# Reading a binder interface on a Serratia pyocin-domain protein

A tryptophan on one of the target's helices sits among tyrosines, a phenylalanine and many charged side chains. This site belongs to an S-type pyocin domain-containing protein from an unclassified Serratia, and its partner was a 78-residue minibinder.

Target sequence: MILSGIYGETNAKGKYSGRDYNTDQAGGPIQNLDWKTANIDQAGADKVRLHTGRFEDSPENKVMIDRLEKILQGKLQATDTDKRFYTHEIRELERYRALGIPDGTTPKNSYEVWNNTHTATLEDYQLSSDENLLYTPEALK

Starting binder: MSSRSSRARRAARAAEYRERLAGWSEEELLELRQALIERGAEVGPEEFSSRARNLLDFFKRAPRFASIEELVEVLLEL

Structure prediction before any mutation:
Amino acid sequence: MILSGIYGETNAKGKYSGRDYNTDQAGGPIQNLDWKTANIDQAGADKVRLHTGRFEDSPENKVMIDRLEKILQGKLQATDTDKRFYTHEIRELERYRALGIPDGTTPKNSYEVWNNTHTATLEDYQLSSDENLLYTPEALK
Amino acid sequence: MSSRSSRARRAARAAEYRERLAGWSEEELLELRQALIERGAEVGPEEFSSRARNLLDFFKRAPRFASIEELVEVLLEL
């Protein structure tokens, strides 16, 4: 039995992430993207801030965003984790936009939208659901 | 007893949780939310359904108040 509401119907399990999601409500088909080629710049950082801002007061996101700011200032060298976080948040924003969700807003079914887009974004980059792929240990404390 | 649906028992328990939580303050709900995150970290992923695990991930991602329905779904797994 499928319950309506915040849990939504799922129809697939992510090949790399192992997460259940709905491929029809993920903001488009799975792509084959590479986070290693990321060039962290101000335009991308603005998108990261835009997207993470819809979740308000996330401690782990605040830590990672502060790192991006320092990287742009030349005060910190980007790590693989920074590149994965950066590309993930930008791609997840693209998926929100593809679903017709206005920038900076919280959709009615916030968990469902997040779960489907977050999972599809992990699959776009062939990543597991291990939090350490997107967040430094300091961010996850 | 054996002929009763486990889904009916789950729905009844969910209704009980919803009724109890409906009277809680926002602060109390946020404290419960944090307690569920901590409990999930202690218990390990095999003790939760995929849906409950993903909800716990969402609780960490979006620290503002989660809906009572989200809290109930995790509570039913504990």

All structures were computed rather than measured, and each outcome came from comparing predicted interfaces.

## Candidate 1

The binder received Y to R at position 17 and L to D at position 55. Y17, in helix 1, had no steady target contact; L55, in helix 3, lay against target Y7 and Y111. Predicted binding fell sharply, and the starting design stayed. No reliable pose emerged, perhaps because a carboxylate suits aromatic neighbours poorly, though R17 may have contributed.

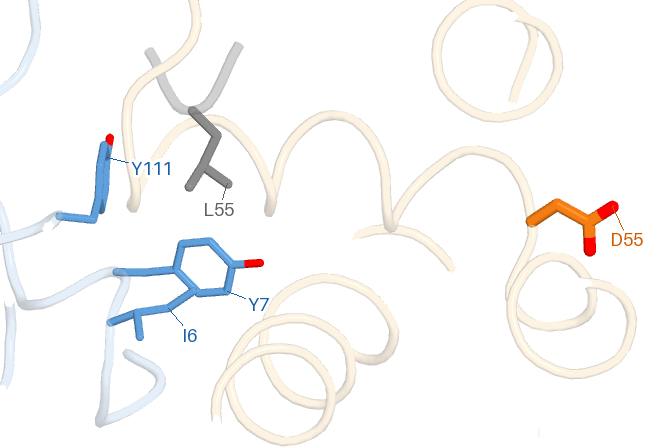
L to D at position 55, overlaid on the earlier pose near target I6, Y7 and Y111, with the old side chain gray, the new orange and target residues blue. Throughout, dashed lines are the polar contacts of just the one model drawn; the discussion ignores those that don't recur across predictions.

## Candidate 2

The edit was S to T at position 67, where the binder's loop serine grazed target I6. The modelled interface improved greatly, making this the best design so far. T67 held no steady target contact. Binder N54 gained packing against target N115, while binder R51 and L55 left target Y7, and binder E70 left target I6 and approached the like-charged target E112. The branched threonine may have reshaped the loop and acted indirectly.

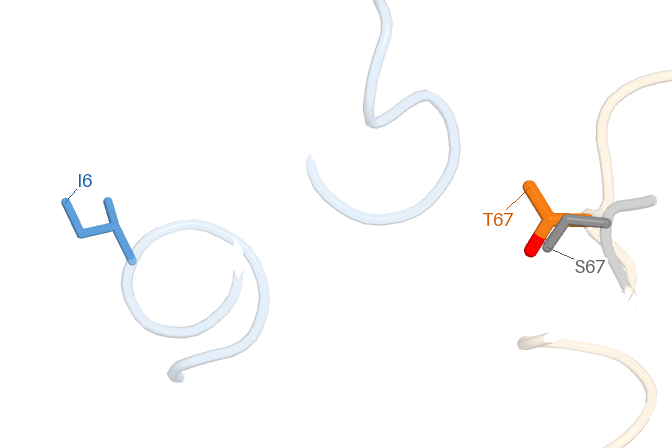
S to T at position 67, with target I6.

## Candidate 3

Helix 3 took R to N at position 51 and N to E at position 54. R51 had formed a salt bridge with target E112; N54 had hydrogen-bonded to target R19 and N115 and touched Y111. The predicted effect was strongly negative, and both edits were dropped. The binder's placement became uncertain, plausibly from losing a charge pair and an amide's hydrogen-bond donor together.

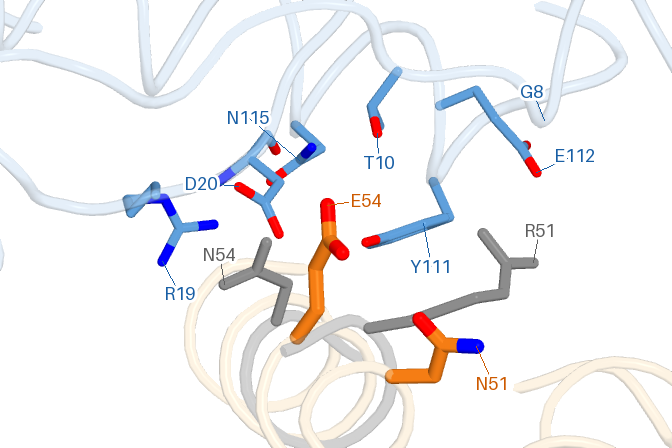
R to N at position 51 and N to E at position 54, overlaid on the earlier pose near target R19, E112 and N115.

## Candidate 4

This candidate paired N to D at position 54 with F to Y at position 65. Binder N54 had bonded to target R19 and N115, and the loop residue F65 had rested on target F55, E56 and T106. Computed binding went far down, so neither edit was kept. No dependable pose remained. Aspartate matches asparagine's shape but cannot donate side-chain hydrogen bonds, which may have mattered, as may tyrosine's added hydroxyl.

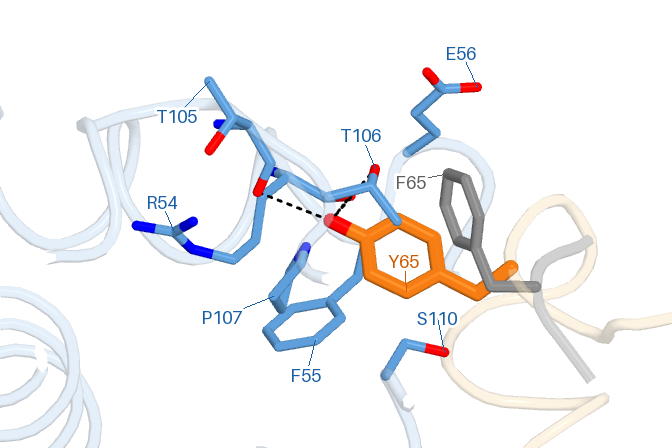
F to Y at position 65, with target F55, E56 and T106.

## Candidate 5

R to N at position 51 came with F to Y at position 58. Binder R51 had paired with target E112, and F58, in helix 3, had nestled against target S110, Y111 and W114. The pair was computed to be very unfavorable and was discarded. The pose shifted: N51 and binder E73 touched target Y7 and I6, respectively. Y58 kept the packing and hydrogen-bonded to S110, which apparently could not offset the shift and the lost salt bridge.

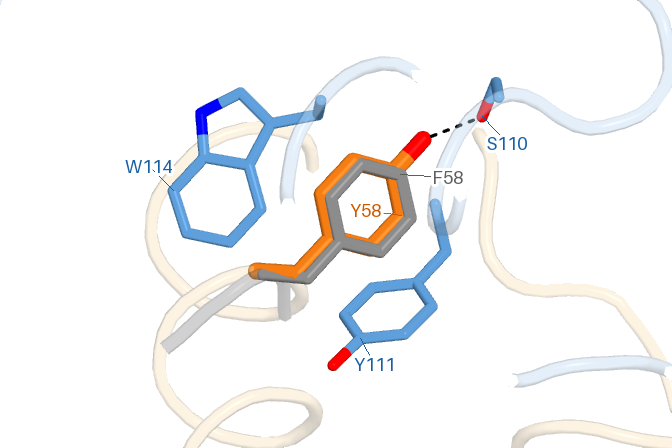
F to Y at position 58, with target S110, Y111 and W114.

## Candidate 6

The edits were S to I at position 50 and F to Y at position 58. Binder S50, in helix 3, had hydrogen-bonded to target D20, while F58 had met target S110, Y111 and W114. The modelled interface deteriorated severely, and the best design so far stood. The binder found no convincing placement. Isoleucine cannot replace serine's hydrogen bond, but the tyrosine could also have been responsible.

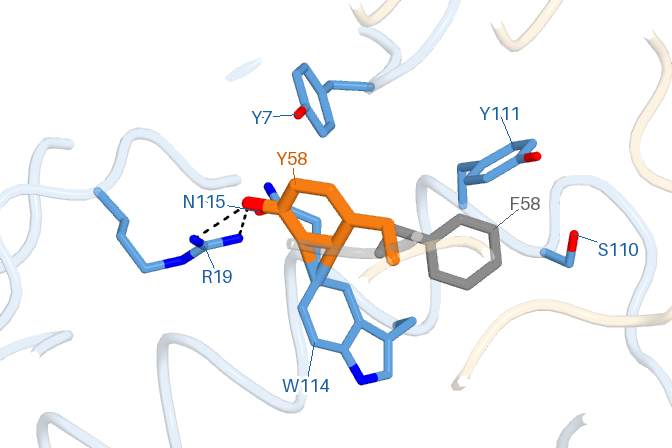
F to Y at position 58, with target residues including S110, Y111 and W114.

## Candidate 7

Y to L at position 17 accompanied L to M at position 71, in helix 4. Neither old residue had steadily touched the target. Predicted binding improved, and both edits were carried forward. The new residues also lacked steady target contacts, and binder P63 lost its packing on target D57. The contacts do not explain the gain.

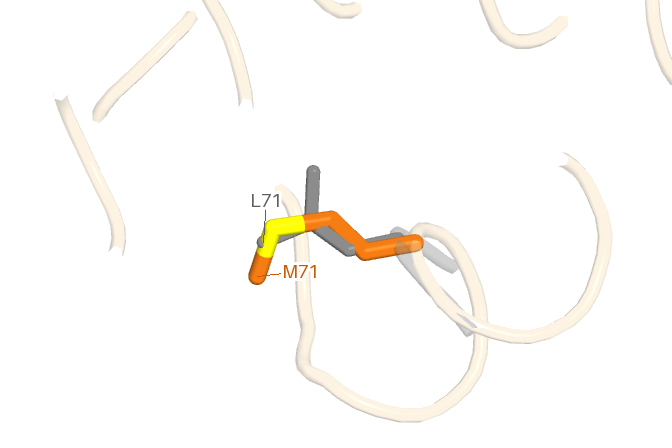
L to M at position 71, with no target residue close enough to draw.

## Candidate 8

The single edit was F to M at position 58, whose ring had lain against target S110, Y111 and W114. Computed binding dropped steeply, and phenylalanine was retained. No trustworthy pose was found. Methionine is hydrophobic but flexible, suggesting that this aromatic patch needs a flat, rigid partner.

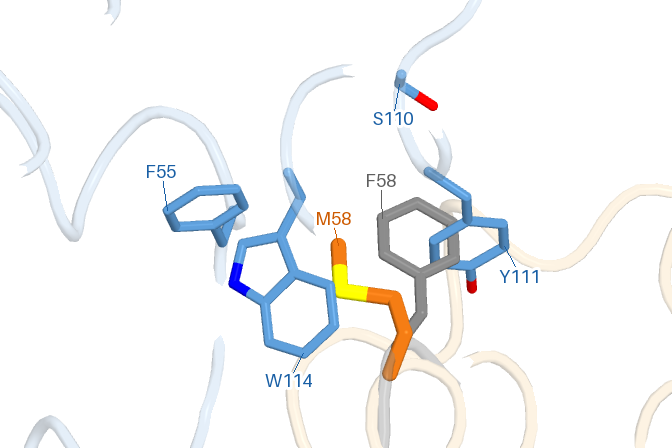
F to M at position 58, with target F55, S110, Y111 and W114.

## Candidate 9

Here N to D at position 54 joined L to K at position 55. Binder N54 had bonded to target R19, N115 and the backbone of D20; L55 had covered target Y111. The predicted effect was heavily negative, and neither edit survived. The pose was unresolved. An acid beside target D20 and a charge replacing hydrophobic packing were both plausible causes.

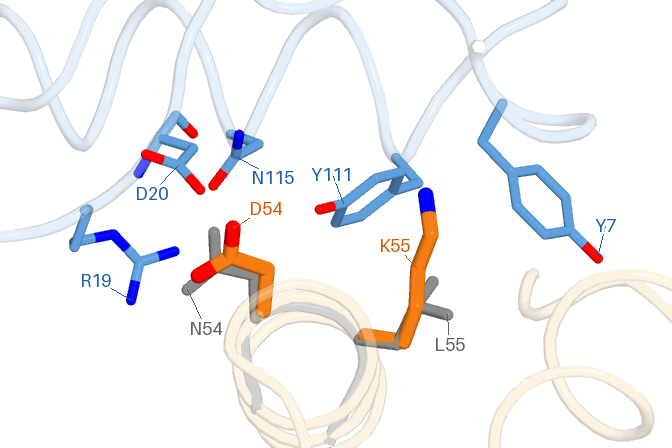
N to D at position 54 and L to K at position 55, overlaid on the earlier pose near target R19, D20 and Y111.

## Candidate 10

The binder took N to H at position 54 and E to R at position 70. N54 had linked target R19, D20 and N115; E70, in helix 4, had touched target Y7 and made a backbone hydrogen bond with it. Predicted binding was greatly reduced, and the pair was set aside. No firm pose formed. Histidine's ring may not fit the amide's hydrogen-bond geometry, although R70's share is unknown.

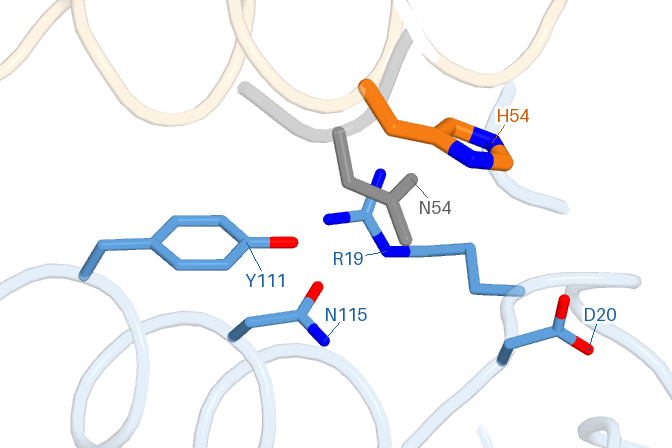
N to H at position 54, overlaid on the earlier pose near target R19, D20, Y111 and N115.

## Candidate 11

G to A at position 40 was combined with F to Q at position 65. Binder G40, in helix 2, had no steady target contact; F65 had leaned on target F55, E56 and T106. Computed binding went up, giving a new best design so far. Q65 hydrogen-bonded to target T106 and the backbone of target R54. Binder P63 regained target D57, while binder R64 lost its salt bridge to target E56. Glutamine may suit this polar edge, and A40, still without steady contact, may have stiffened its helix; the effects were not separated.

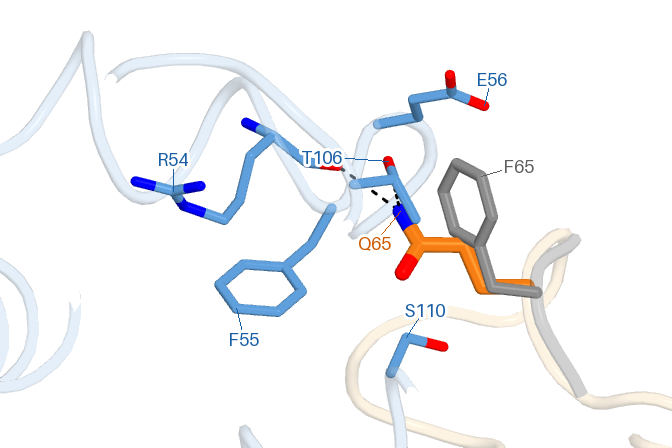
F to Q at position 65, with target R54, F55, E56, T106 and S110.

## Candidate 12

The edit was F to N at position 58, the binder's contact with target S110, Y111 and W114. It was computed to be highly unfavorable and was not adopted. The binder had no settled pose. A small polar amide probably left the aromatic patch poorly covered.

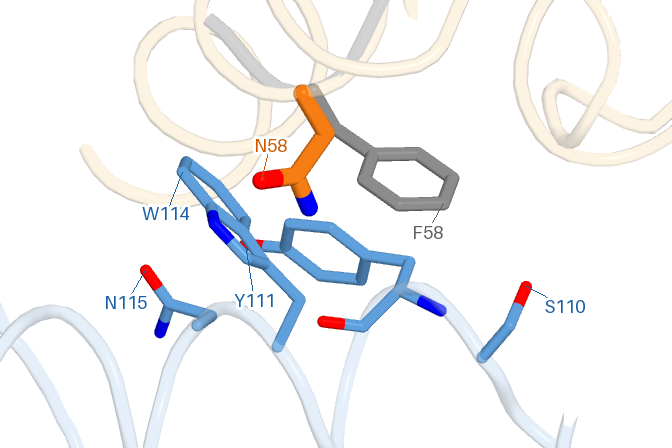
F to N at position 58, overlaid on the earlier pose near target S110, Y111 and W114.

## Candidate 13

L to M at position 55 came with Q to M at position 65. Binder L55 had touched target Y111, and Q65 had bonded to target T106 and the R54 backbone. The modelled interface deteriorated, so both edits were left behind. M55 still met Y111, now joined by binder E70, and M65 lay on target F55 and T106. The loss of glutamine's hydrogen bonds was a likely, though unisolated, cause.

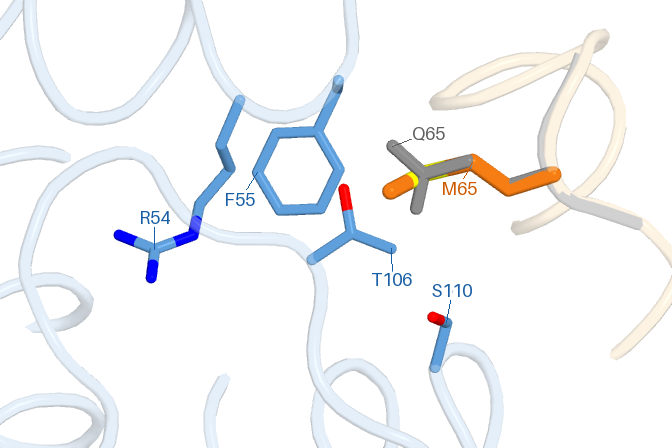
Q to M at position 65, with target R54, F55, T106 and S110.

## Candidate 14

Binder loops received P to E at position 45 and Q to P at position 65. P45 had lacked steady target contact; Q65 had bonded to target R54 and T106. Predicted binding declined drastically, and the best design so far was unchanged. No credible pose appeared. Proline cannot make glutamine's hydrogen bonds, and either edit could have altered a loop's shape.

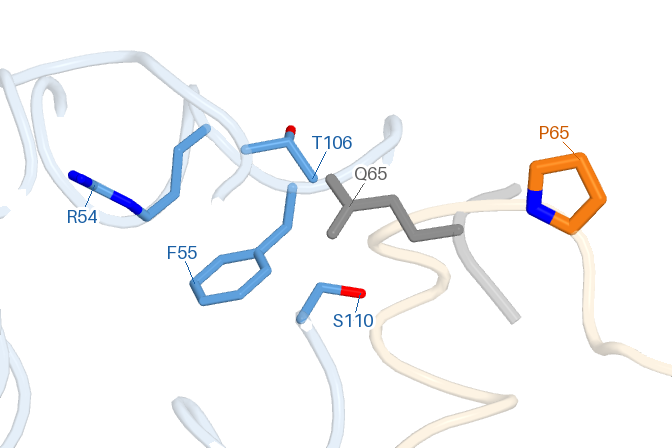
Q to P at position 65, with target R54, F55, T106 and S110.

## Candidate 15

The edit was A to E at position 62, a binder loop residue resting on target F55. The predicted effect was strongly negative, so alanine stayed. E62 still touched F55, but a larger, charged side chain was probably costly against that nonpolar ring, with acidic target residues nearby.

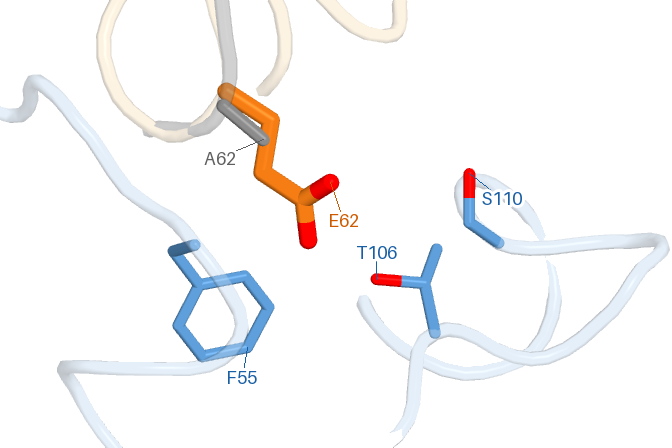
A to E at position 62, with target F55, T106 and S110.

## Candidate 16

R to Y at position 51 was paired with Q to R at position 65. Binder R51 had bridged to target E112, and Q65 had bonded to target R54 and T106. Computed binding fell a long way, and neither edit was retained. The pose became unreliable. Tyrosine cannot form that salt bridge, and arginine may have been too long for glutamine's place.

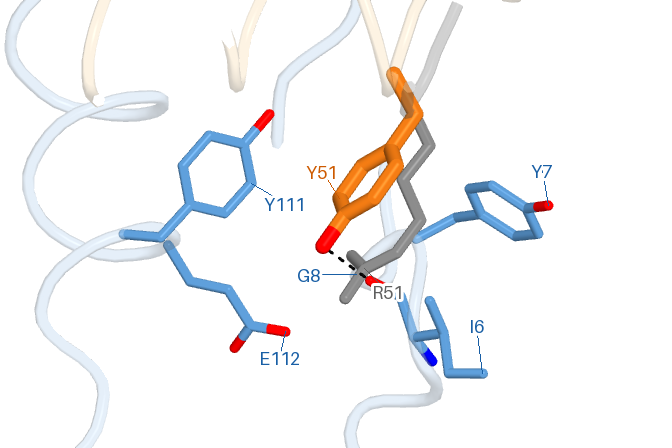
R to Y at position 51, with target residues including Y7, Y111 and E112.

## What the target wants

Candidate 11 was the best overall, with a confidently modelled interface and far better predicted binding than the start. It carried L17, A40, Q65, T67 and M71.

Final binder: MSSRSSRARRAARAAELRERLAGWSEEELLELRQALIERAAEVGPEEFSSRARNLLDFFKRAPRQATIEEMVEVLLEL

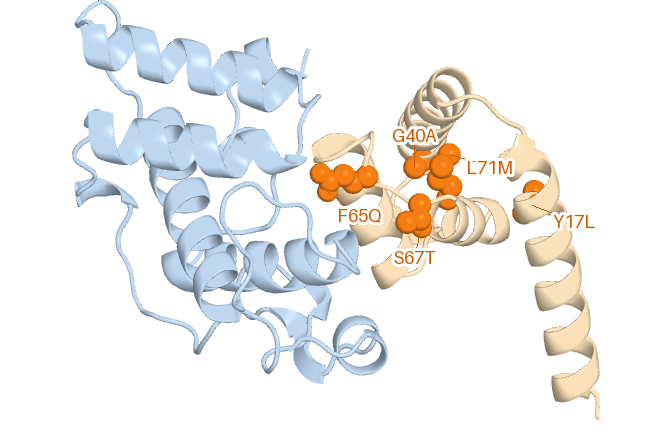
The final complex, with the target pale blue, the binder pale orange and the changed side chains as orange spheres.

The predictions favor an interface carried by binder helix 3 and the following loop. Position 58 wants phenylalanine against target Y111 and W114, position 62 a small nonpolar residue against target F55, and position 67 threonine rather than serine.

Evidence from paired edits is less certain. It favors binder S50 and N54 for hydrogen bonds around target R19, D20 and N115, R51 opposite target E112, leucine at 55 against target Y111, and glutamine at 65 beside target T106. Binder D57, K60 and R61 formed salt bridges with target R19, E131 and the E89/E92 pair, respectively, but were never edited.

The predictions argue against charges at binder positions 55 and 62, against replacing the ring at 58, and against giving up the hydrogen bonds at 54 and 65.